# Refining a nanobody against the helical face of a Ppx/GppA phosphatase domain

The target is a bacterial Ppx/GppA phosphatase domain-containing protein, and the sequence shown may cover only one domain of it. The binder is a nanobody, a single antibody domain that reaches its target mainly through three loops: CDR1, CDR2 and CDR3. Every structure and outcome below was computed, not measured; the effects are plausible predictions that no experiment has confirmed.

Target sequence: MTEQGHETLLLSLGDSQSRVQITGADGVSQTFSLALGLNAMTPGPFRRDPPTPLELEQAIMVVEDALMPLAAHIQPHPLIQLHSPVPLAGGLGSHELNRESIERLFGQLVAMVEGDPLAAAQLPRDRRFAATLLILREWMHHLGAERVQLLP

Starting nanobody sequence: QVQLVESGGGLVQAGGSLRLSCAASGRIFRYYAMGWFRQAPGKEREFVAAIKWREGSTYYADSVKGRFTISRDNAKNTVYLQMNSLKPEDTAVYYCAADYDYDLSTGPDWYRYWGQGTQVTVSS

Here is the predicted structure of the unmutated complex.
């Protein structure tokens, strides 16, 4: 199956705002700034490590609101490249993950947020880790992305 | 922290109807899906139907489309499975399940919360 026609979306996460660079198959790029970041997941930052269930629910709406204006300009199934100051998979040997792996990791986050001690033993409790993973998962979900490359 | 209790199973003649209920207690996030799986003796647990809690969208296994309807009552935290035109091959223990609405969630390993099951037996 050819990969021609797929866009690349570089998502560079900041604290209060982020950058999105969309590169088309022709190599032409557009760049956007979003009022979305690791400290801007609710009206304001997450306040707990890990976030509370209510904070996670509110943050999903915040991420959706930031994404939806751009979604009309993005062809389905982009390749997502993620730069975040908080690594999702520190110490892993792979810099590429598929959609199912991200969904499994997000499921562990949900379990940890809801108090599952097994999940809490396997994931960082850090609120900014939760923010990074939630942003990535929501963008993959809404854009139909099948893979993500984790950038240093 | 979520507990699920099924009810409504029983014995019914082929062509008949049953309505299953699944009452949830505890906190249900609005981004959960709730659904039904079934397991016949000697077979793996298989997906039947699910409903997304927030938007109410539904989806069904091909084997039950047109015969089964899933619905919900948000005030009671309860999901229903209306089963019409029942066939002997619908005989199984029916399990209610709940978890976050993951994109790939027709497999049973995506669900953390399960009821104890209710038997449905369809006689020929």
């Amino acid at each position: 199956m050819t990969e021609q026609g797929h866009e690349t979306l570089l998502l560079s996460l900041g604290d209060s705002q982020s950058r999105v660079q969309i590169t088309g198959a022709d190599g032409v790029s557009q760049t956007f700034s979003l009022a979305l970041g690791l400290n801007a997941m609710t009206p304001g930052p997450f306040r707990r490590d890990p976030p509370t269930p209510l904070e996670l629910e509110q943050a999903i709406m915040v991420v959706e609101d930031a994404l939806m204006p751009l979604a009309a300009h993005i062809q389905p199934h982009p390749l997502i490249q993620l730069h975040s100051p908080v690594p999702l998979a520190g110490g892993l040997g792979s810099h590429e993950l598929n959609r199912e792996s991200i969904e499994r990791l997000f499921g562990q986050l949900v379990a940890m947020v809801e108090g599952d001690p097994l999940a809490a033993a396997q994931l960082p409790r850090d609120r900014r880790f939760a923010a990074t993973l939630l942003i990535l998962r929501e963008w993959m979900h809404h854009l139909g992305a099948e893979r993500v490359q984790l950038l240093p | 922290q979520v507990q699920l209790v099924e009810s409504g199973g029983g014995l019914v003649q082929a062509g008949g109807s049953l309505r299953l209920s699944c009452a949830a207690s505890g906190r249900i996030f609005r981004y959960y899906a709730m659904g039904w799986f079934r397991q016949a003796p000697g077979k793996e647990r298989e997906f039947v139907a699910a409903i997304k809690w927030r938007e109410g969208s539904t989806y069904y296994a091909d084997s039950v489309k047109g015969r089964f309807t899933i619905s919900r009552d948000n005030a009671k935290n309860t999901v229903y499975l209306q089963m019409n035109s029942l066939k002997p091959e619908d005989t199984a223990v029916y399990y209610c399940a709940a978890d976050y609405d993951y994109d790939l969630s027709t497999g049973p390993d995506w669900y953390r919360y399960w009821g104890q099951g209710t038997q449905v037996t369809v006689s020929s």

Residues are numbered sequentially along each chain shown, not by an antibody numbering scheme.

## How the starting design sat

The nanobody lay against a helical surface of the target that mixes charged residues with a greasy patch. In CDR1, binder Arg27 formed a salt bridge with target Glu57, Phe29 packed against Pro53, Glu57 and Glu114, and the backbone of Arg30 hydrogen-bonded to Glu57. Tyr31 lay on Glu57 and Ile60, while Tyr32 hydrogen-bonded to Glu114. CDR2 added a salt bridge from Arg54 to Glu64.

CDR3 supplied the rest. Binder Tyr100 packed on target Ile60, Phe106 and Val110, and Tyr102 on Phe106 and Gly107. Asp103 met Arg99, Arg137 and His141. Leu104 and Trp110 covered the stretch around Glu100, with Trp110 also reaching Glu103 and Arg104. Asp109 paired with Arg104, and Arg112 with Glu114. This design was the first lead.

## Asp103→Arg

The first candidate changed Asp103 in CDR3. The aspartate formed salt bridges with target Arg99 and Arg137, hydrogen-bonded to His141, and used its backbone to hydrogen-bond to Glu103, although its own negative charge also sat near that glutamate.

The candidate was a much poorer predicted binder than the current lead, which stayed in place. The model gave no reliable placement, so there were no new contacts to read. A likely reason is charge: arginine would bring a positive group towards two target arginines.

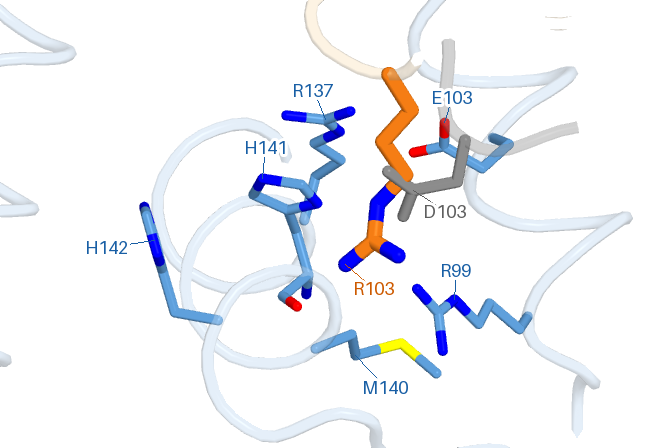
Asp103→Arg laid onto the earlier design's pose, with the old side chain gray, the new one orange and target residues including Arg99, Glu103, Arg137 and His141 blue. The close-ups each come from a single predicted structure, whose polar contacts are dashed; the discussion ignores those that don't recur across predictions.

## Arg27→Glu

The next substitution fell in CDR1, where Arg27 formed a salt bridge with target Glu57.

The result was a large predicted loss, and the current lead was kept. Again the complex could not be modelled with confidence. Glutamate reverses the charge, so the attraction to Glu57 probably became repulsion.

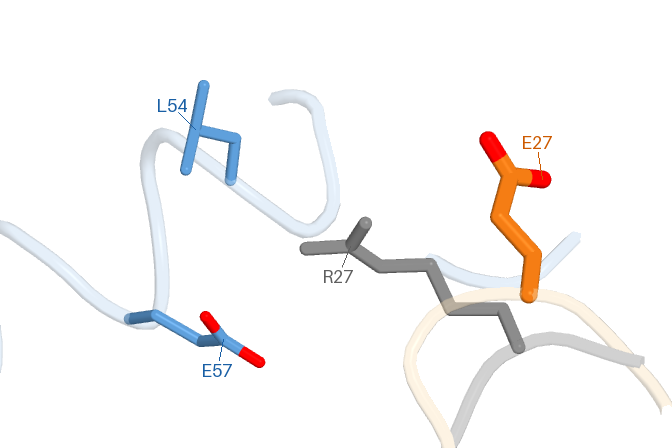
Arg27→Glu laid onto the earlier design's pose, shown with target residues Leu54 and Glu57.

## Tyr32→Ile

Tyr32, also in CDR1, hydrogen-bonded to target Glu114. This candidate put isoleucine there.

It was predicted to bind far less well than the current lead and was set aside. No dependable pose emerged. Isoleucine's side chain is purely hydrocarbon and cannot hydrogen-bond, which may have left Glu114 without a partner at this point.

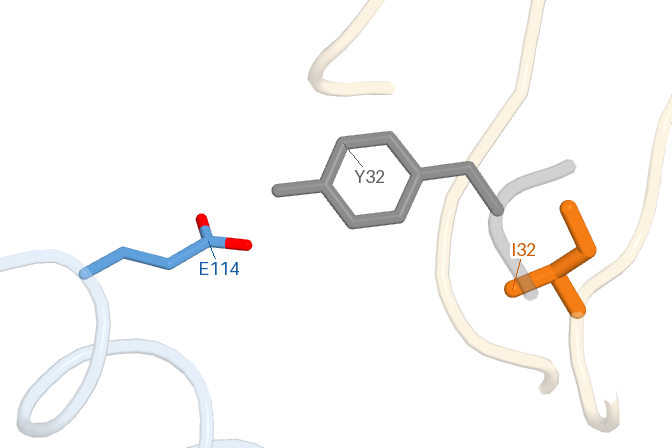
Tyr32→Ile beside target residue Glu114.

## Tyr113→Met

Tyr113 lies near the end of CDR3. In the current lead it made only marginal contact with target Glu114. The substitution replaced its aromatic ring and hydroxyl with methionine's flexible, sulfur-containing chain.

Here too the predicted loss was large, and the lead did not change. The candidate's placement was too uncertain to interpret. So slight a starting contact does not explain so large an effect.

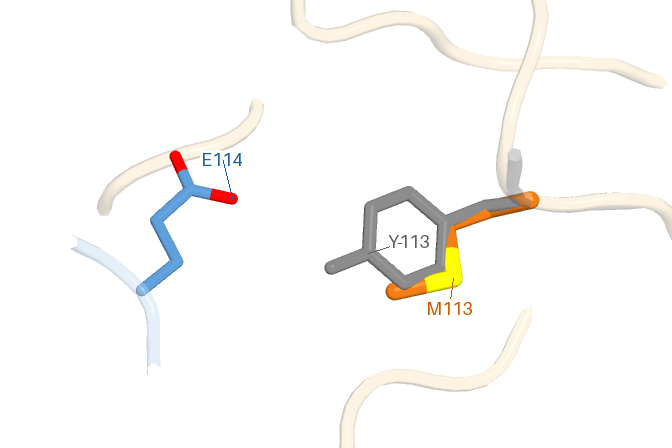
Tyr113→Met laid onto the earlier design's pose, shown with target residue Glu114.

## Tyr100→Ile

Tyr100 in CDR3 packed on target Ile60, Phe106 and Val110, a largely hydrophobic patch. The substitution exchanged its aromatic side chain for a smaller, branched aliphatic one.

This candidate was a better predicted binder and became the current lead. Ile100 packed on Phe106, Gly107 and Val110. Elsewhere, binder Tyr31 gained packing on Leu56 and Val110 and a hydrogen bond to Glu114. There were costs: Phe29 lost its contact with Glu114, Tyr102 its packing on Phe106, and Asp103 its salt bridge with Arg137. A compact hydrophobic side chain probably suits this patch, and the new Tyr31 contacts may have contributed.

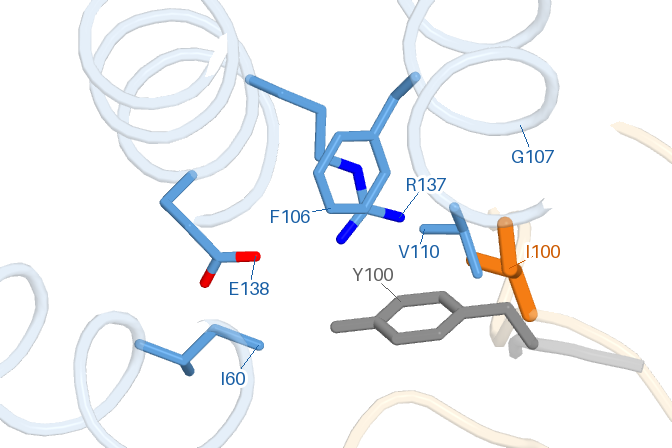
Tyr100→Ile among target residues including Ile60, Phe106, Gly107 and Val110.

## Tyr102→Met

With Ile100 in place, neighbouring Tyr102 packed on target Glu103 and Gly107. This candidate substituted methionine.

It was a much poorer predicted binder than the current lead, so Tyr102 was retained. The model did not settle on a trustworthy arrangement. Methionine can still pack, but it lacks the tyrosine's aromatic ring and hydroxyl; the listed contacts do not show which of these mattered.

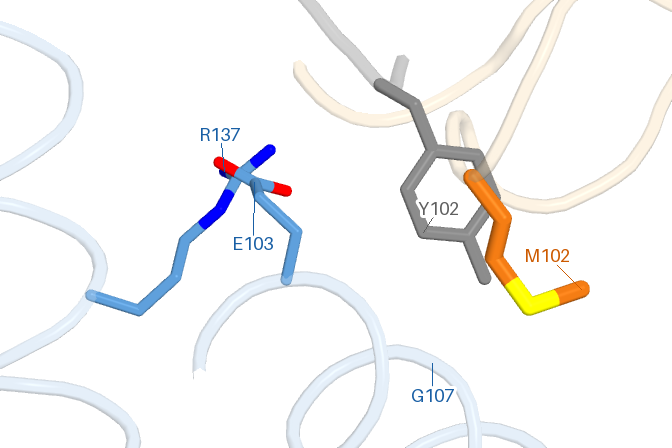
Tyr102→Met near target residues Glu103, Gly107 and Arg137.

## Asp103→Leu

Asp103 came up again, now in the Ile100 background. It still formed a salt bridge with target Arg99, hydrogen-bonded to and packed on His141, and made a backbone hydrogen bond to Glu103. Leucine is of broadly similar size but carries no charge.

The predicted loss was again large, and the current lead stood. No contacts could be assigned with confidence. Leucine cannot form a salt bridge with Arg99 or a side-chain hydrogen bond to His141, which is a plausible cause.

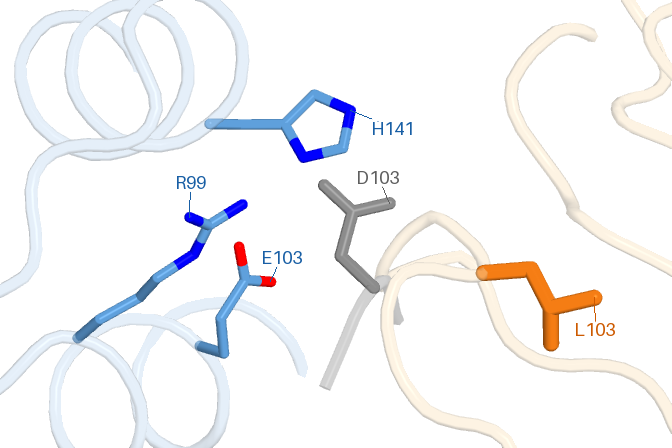
Asp103→Leu with target residues Arg99, Glu103 and His141.

## Tyr32→Leu

Tyr32 both hydrogen-bonded to and packed on target Glu114 in the current lead. Here it was replaced by leucine, another aliphatic residue.

The candidate was predicted to be far weaker, and the lead was unchanged. As with isoleucine at this position, the model offered no convincing pose. Both replacements lack a polar group for Glu114, so the shared inference is that this spot needs one.

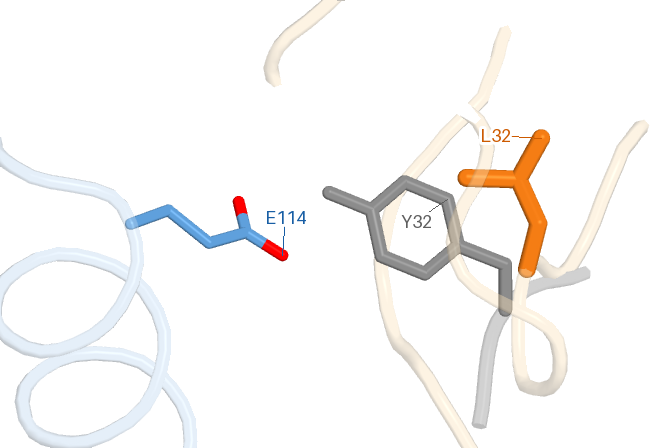
Tyr32→Leu laid onto the earlier design's pose, shown with target residue Glu114.

## Ile100→Val

Ile100 packed on target Phe106, Gly107 and Val110. Valine keeps the branched, hydrophobic character but is one carbon shorter.

This was a better predicted binder than the Ile100 design and took over as the current lead. Val100 packed on Phe106 and Val110, giving up Gly107, while binder Tyr113 gained a hydrogen bond to Glu114. The smaller side chain may simply fit better here, though its own contacts did not increase and cannot alone explain the gain.

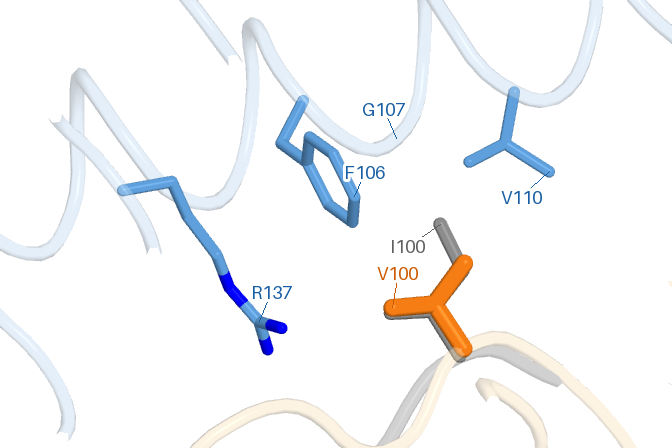
Ile100→Val with target residues Phe106, Gly107, Val110 and Arg137.

## Tyr31→Leu

In the Val100 lead, Tyr31 packed on target Leu56, Glu57, Ile60 and Val110 and hydrogen-bonded to Glu114. The substitution to leucine kept a hydrophobic side chain but removed the ring and hydroxyl.

A large predicted loss followed, and Tyr31 was kept. Leu31 packed only on Ile60, and binder Tyr32 lost its packing on Glu114. The missing hydrogen bond and reduced packing together offer a reasonable explanation.

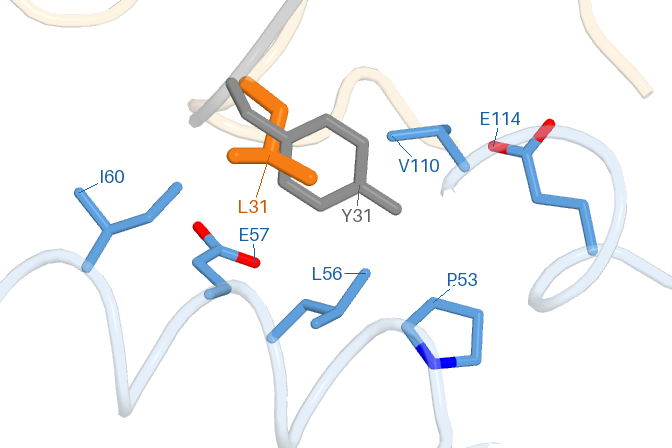
Tyr31→Leu among target residues including Leu56, Glu57, Ile60, Val110 and Glu114.

## Asp101→Tyr

Asp101 in CDR3 addressed target Arg137 in two ways: through a salt bridge and through a hydrogen bond from its own backbone. This candidate placed tyrosine there.

It was a much poorer predicted binder than the current lead, which carried on unaltered. The complex had no well-defined predicted placement. Tyrosine is bulkier and has no negative charge to pair with Arg137, which probably counted against it.

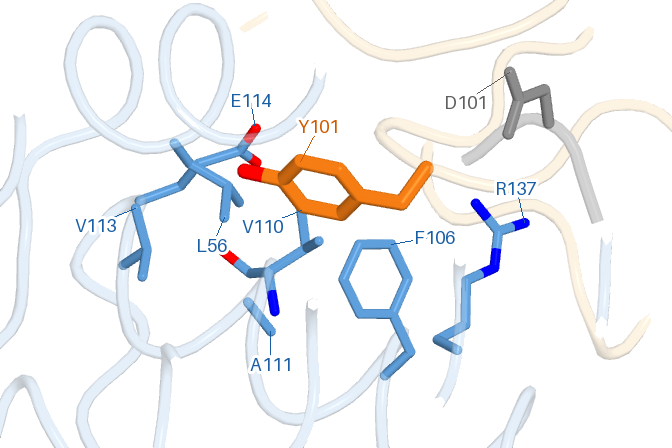
Asp101→Tyr laid onto the earlier design's pose, with target residues including Phe106, Val110, Glu114 and Arg137.

## Tyr31→Trp

Tyr31 was next exchanged for tryptophan, a larger aromatic. The tyrosine's contacts were those already described: packing on target Leu56, Glu57, Ile60 and Val110, plus the hydrogen bond to Glu114.

The candidate was predicted to bind far less well, and the lead remained. Trp31 kept all four packing contacts and added Pro53, and binder Arg30 gained contacts with Ile60, Met61 and Glu64. But the hydrogen bond to Glu114 was gone, as it was with leucine. Tyr32 lost its packing on Glu114, Asp101 its salt bridge with Arg137, and Asp103 its backbone hydrogen bond to Glu103. Added bulk may have disturbed these neighbours, outweighing the extra packing.

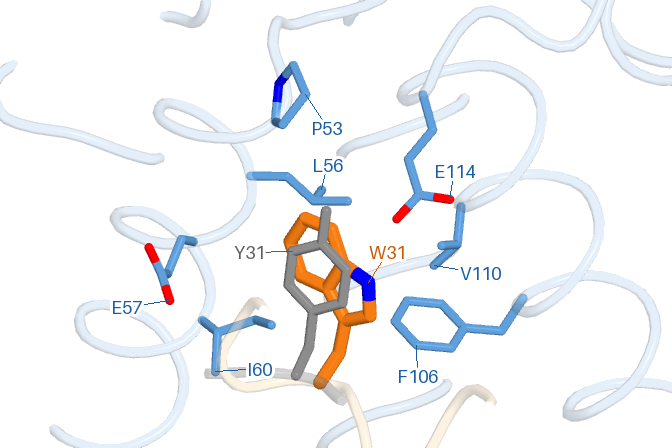
Tyr31→Trp among target residues including Pro53, Leu56, Glu57, Ile60 and Glu114.

## Arg112→Asn

Arg112, towards the end of CDR3, formed a salt bridge with target Glu114. Asparagine is shorter and polar but uncharged.

This was another large predicted loss, and Arg112 stayed. The model could not position the candidate securely. Without a positive charge, asparagine cannot replace the salt bridge, a likely part of the reason.

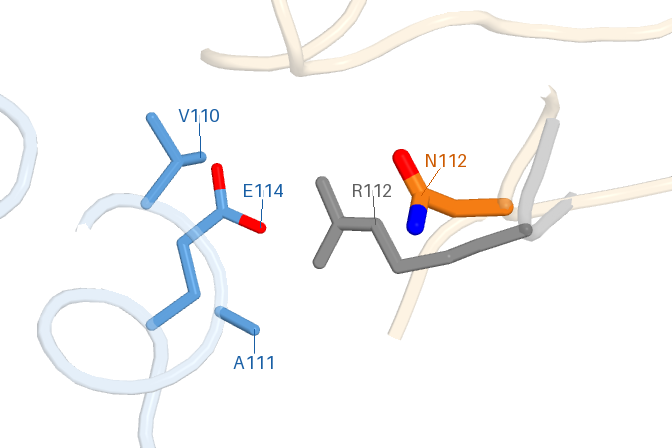
Arg112→Asn laid onto the earlier design's pose, shown with target residues Val110, Ala111 and Glu114.

## Asp101→Ser

Asp101, with its salt bridge and backbone hydrogen bond to target Arg137, was next replaced by serine, which is small and polar.

The outcome was a much poorer predicted binder, leaving the current lead as it was. No pose could be trusted. Serine is not bulky, so size alone does not account for the losses at this position; the absent negative charge is the more likely common factor.

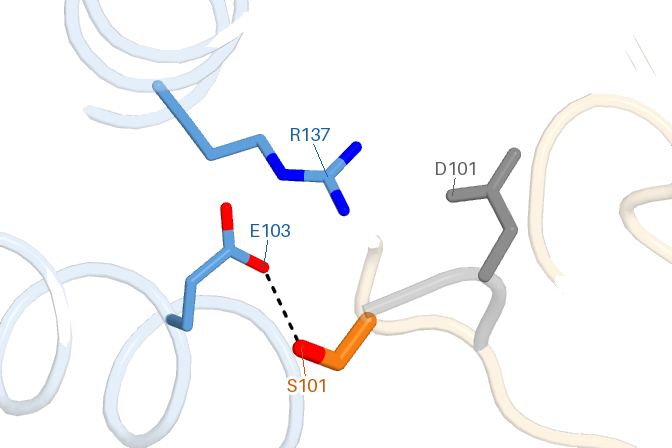
Asp101→Ser with target residues Glu103 and Arg137.

## Asp101→Lys

The same aspartate was then changed to lysine, turning a negative side chain that paired with target Arg137 into a positive one.

The predicted loss was large, and Asp101 was retained. The candidate's arrangement at the interface remained unresolved. Lysine would probably repel Arg137 where aspartate attracted it.

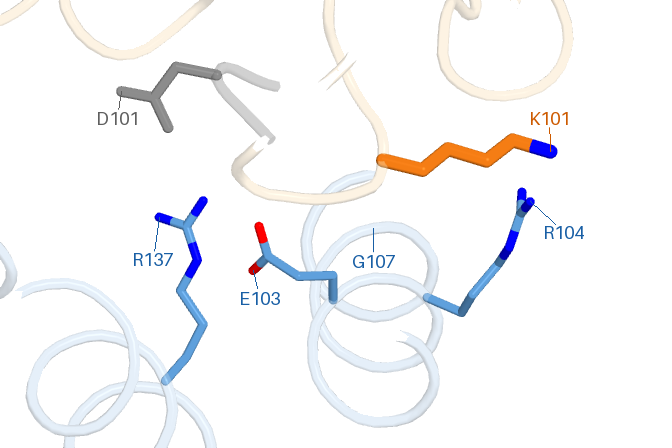
Asp101→Lys laid onto the earlier design's pose, shown with target residues Glu103, Arg104, Gly107 and Arg137.

## Asp103→Glu

This candidate returned to Asp103, which contacted target Arg99, Glu103 and His141 as before. Glutamate has the same charge on a side chain one carbon longer.

It was a poorer predicted binder, a plain loss, and the lead was not replaced. Glu103 of the binder still packed on target His141, but its salt bridge with Arg99, hydrogen bond to His141 and backbone hydrogen bond to target Glu103 were missing. Binder Asp101 also lost its salt bridge with Arg137, while Arg30 gained packing on Met61. The extra length probably disrupted a closely fitted set of polar contacts.

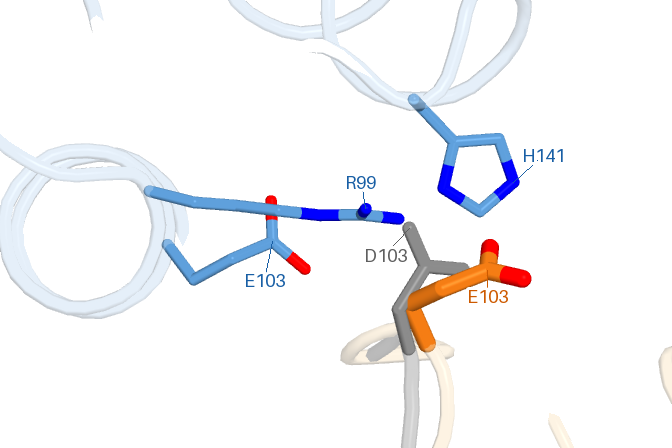
Asp103→Glu with target residues Arg99, Glu103 and His141.

## Arg112→Ala

Arg112 and its salt bridge with target Glu114 were examined once more, this time with alanine, which has only a small methyl side chain.

The candidate was predicted to be much weaker than the current lead, which was kept. It had no dependable pose. Like asparagine, alanine cannot supply the positive charge that Glu114 attracts.

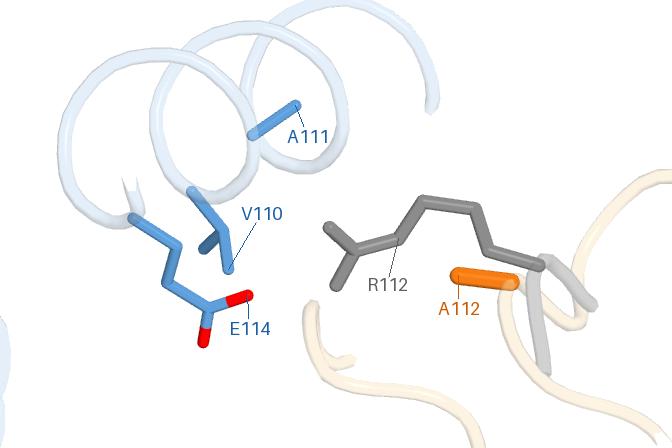
Arg112→Ala laid onto the earlier design's pose, shown with target residues Val110, Ala111 and Glu114.

## Asp101→Phe

Finally, Asp101 was replaced by phenylalanine, putting a nonpolar aromatic ring where a charged group had paired with target Arg137.

A large predicted loss resulted, and the lead held. The model gave no firm placement. Phenylalanine cannot form the salt bridge, in line with the other replacements at this position.

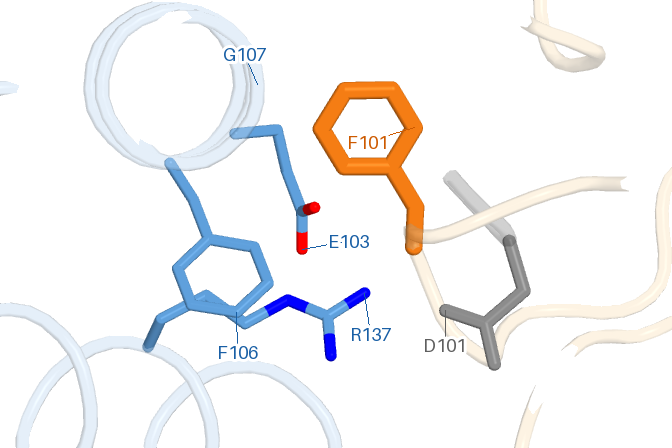
Asp101→Phe with target residues Glu103, Phe106, Gly107 and Arg137.

## The resulting design

The best design was the one carrying Val100, reached from tyrosine by way of isoleucine. It differs from the starting nanobody at that single position, yet is a far better predicted binder, with a confidently modelled interface.

Final nanobody sequence: QVQLVESGGGLVQAGGSLRLSCAASGRIFRYYAMGWFRQAPGKEREFVAAIKWREGSTYYADSVKGRFTISRDNAKNTVYLQMNSLKPEDTAVYYCAADVDYDLSTGPDWYRYWGQGTQVTVSS

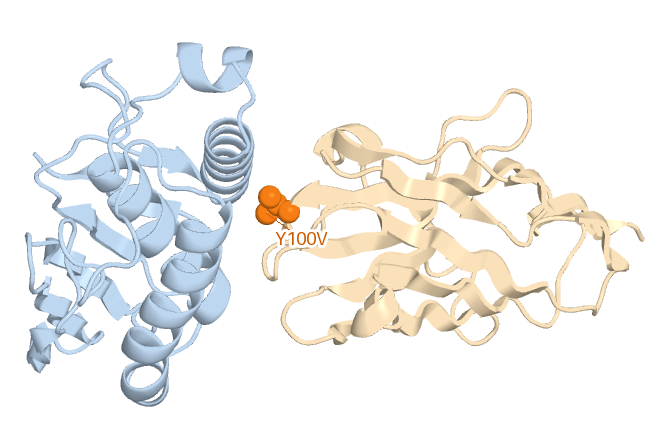
The whole final complex, with the target pale blue, the binder pale orange and the side chain that differs from the start shown as orange spheres.

## What this target wants from a binder

The predictions favor a compact, branched aliphatic residue at binder position 100, against target Phe106 and Val110. Valine was preferred to isoleucine, and isoleucine to tyrosine. Contacts elsewhere shifted too, so fit at this patch is only a probable explanation.

Around that patch, they favor matching charge with opposite charge. Asp101 suits target Arg137: tyrosine, serine, lysine and phenylalanine all gave large predicted losses. Asp103 suits Arg99 and His141, and length seems to matter as well as charge, since even glutamate was poorer. Arg112 suits Glu114, and neither asparagine nor alanine could stand in for it. Arg27 suits Glu57, though only a charge reversal was tried there.

Tyrosines appear valuable where packing meets polar contact. At position 31, both leucine and tryptophan lost the hydrogen bond to Glu114, and tryptophan's additional packing did not rescue it. At position 32, neither isoleucine nor leucine could hydrogen-bond to that same glutamate. Tyr102 and Tyr113 also look worth keeping, but each was tested only against methionine, and the reason is less clear.

Phe29, Arg30, Arg54, Asp109 and Trp110 also touch the target in the final model, but they were never varied, so their importance remains open. What the predictions advise against is placing positive charge near Arg99 and Arg137, negative charge near Glu57, or purely hydrophobic side chains where Glu114 or Arg137 needs a polar or charged partner.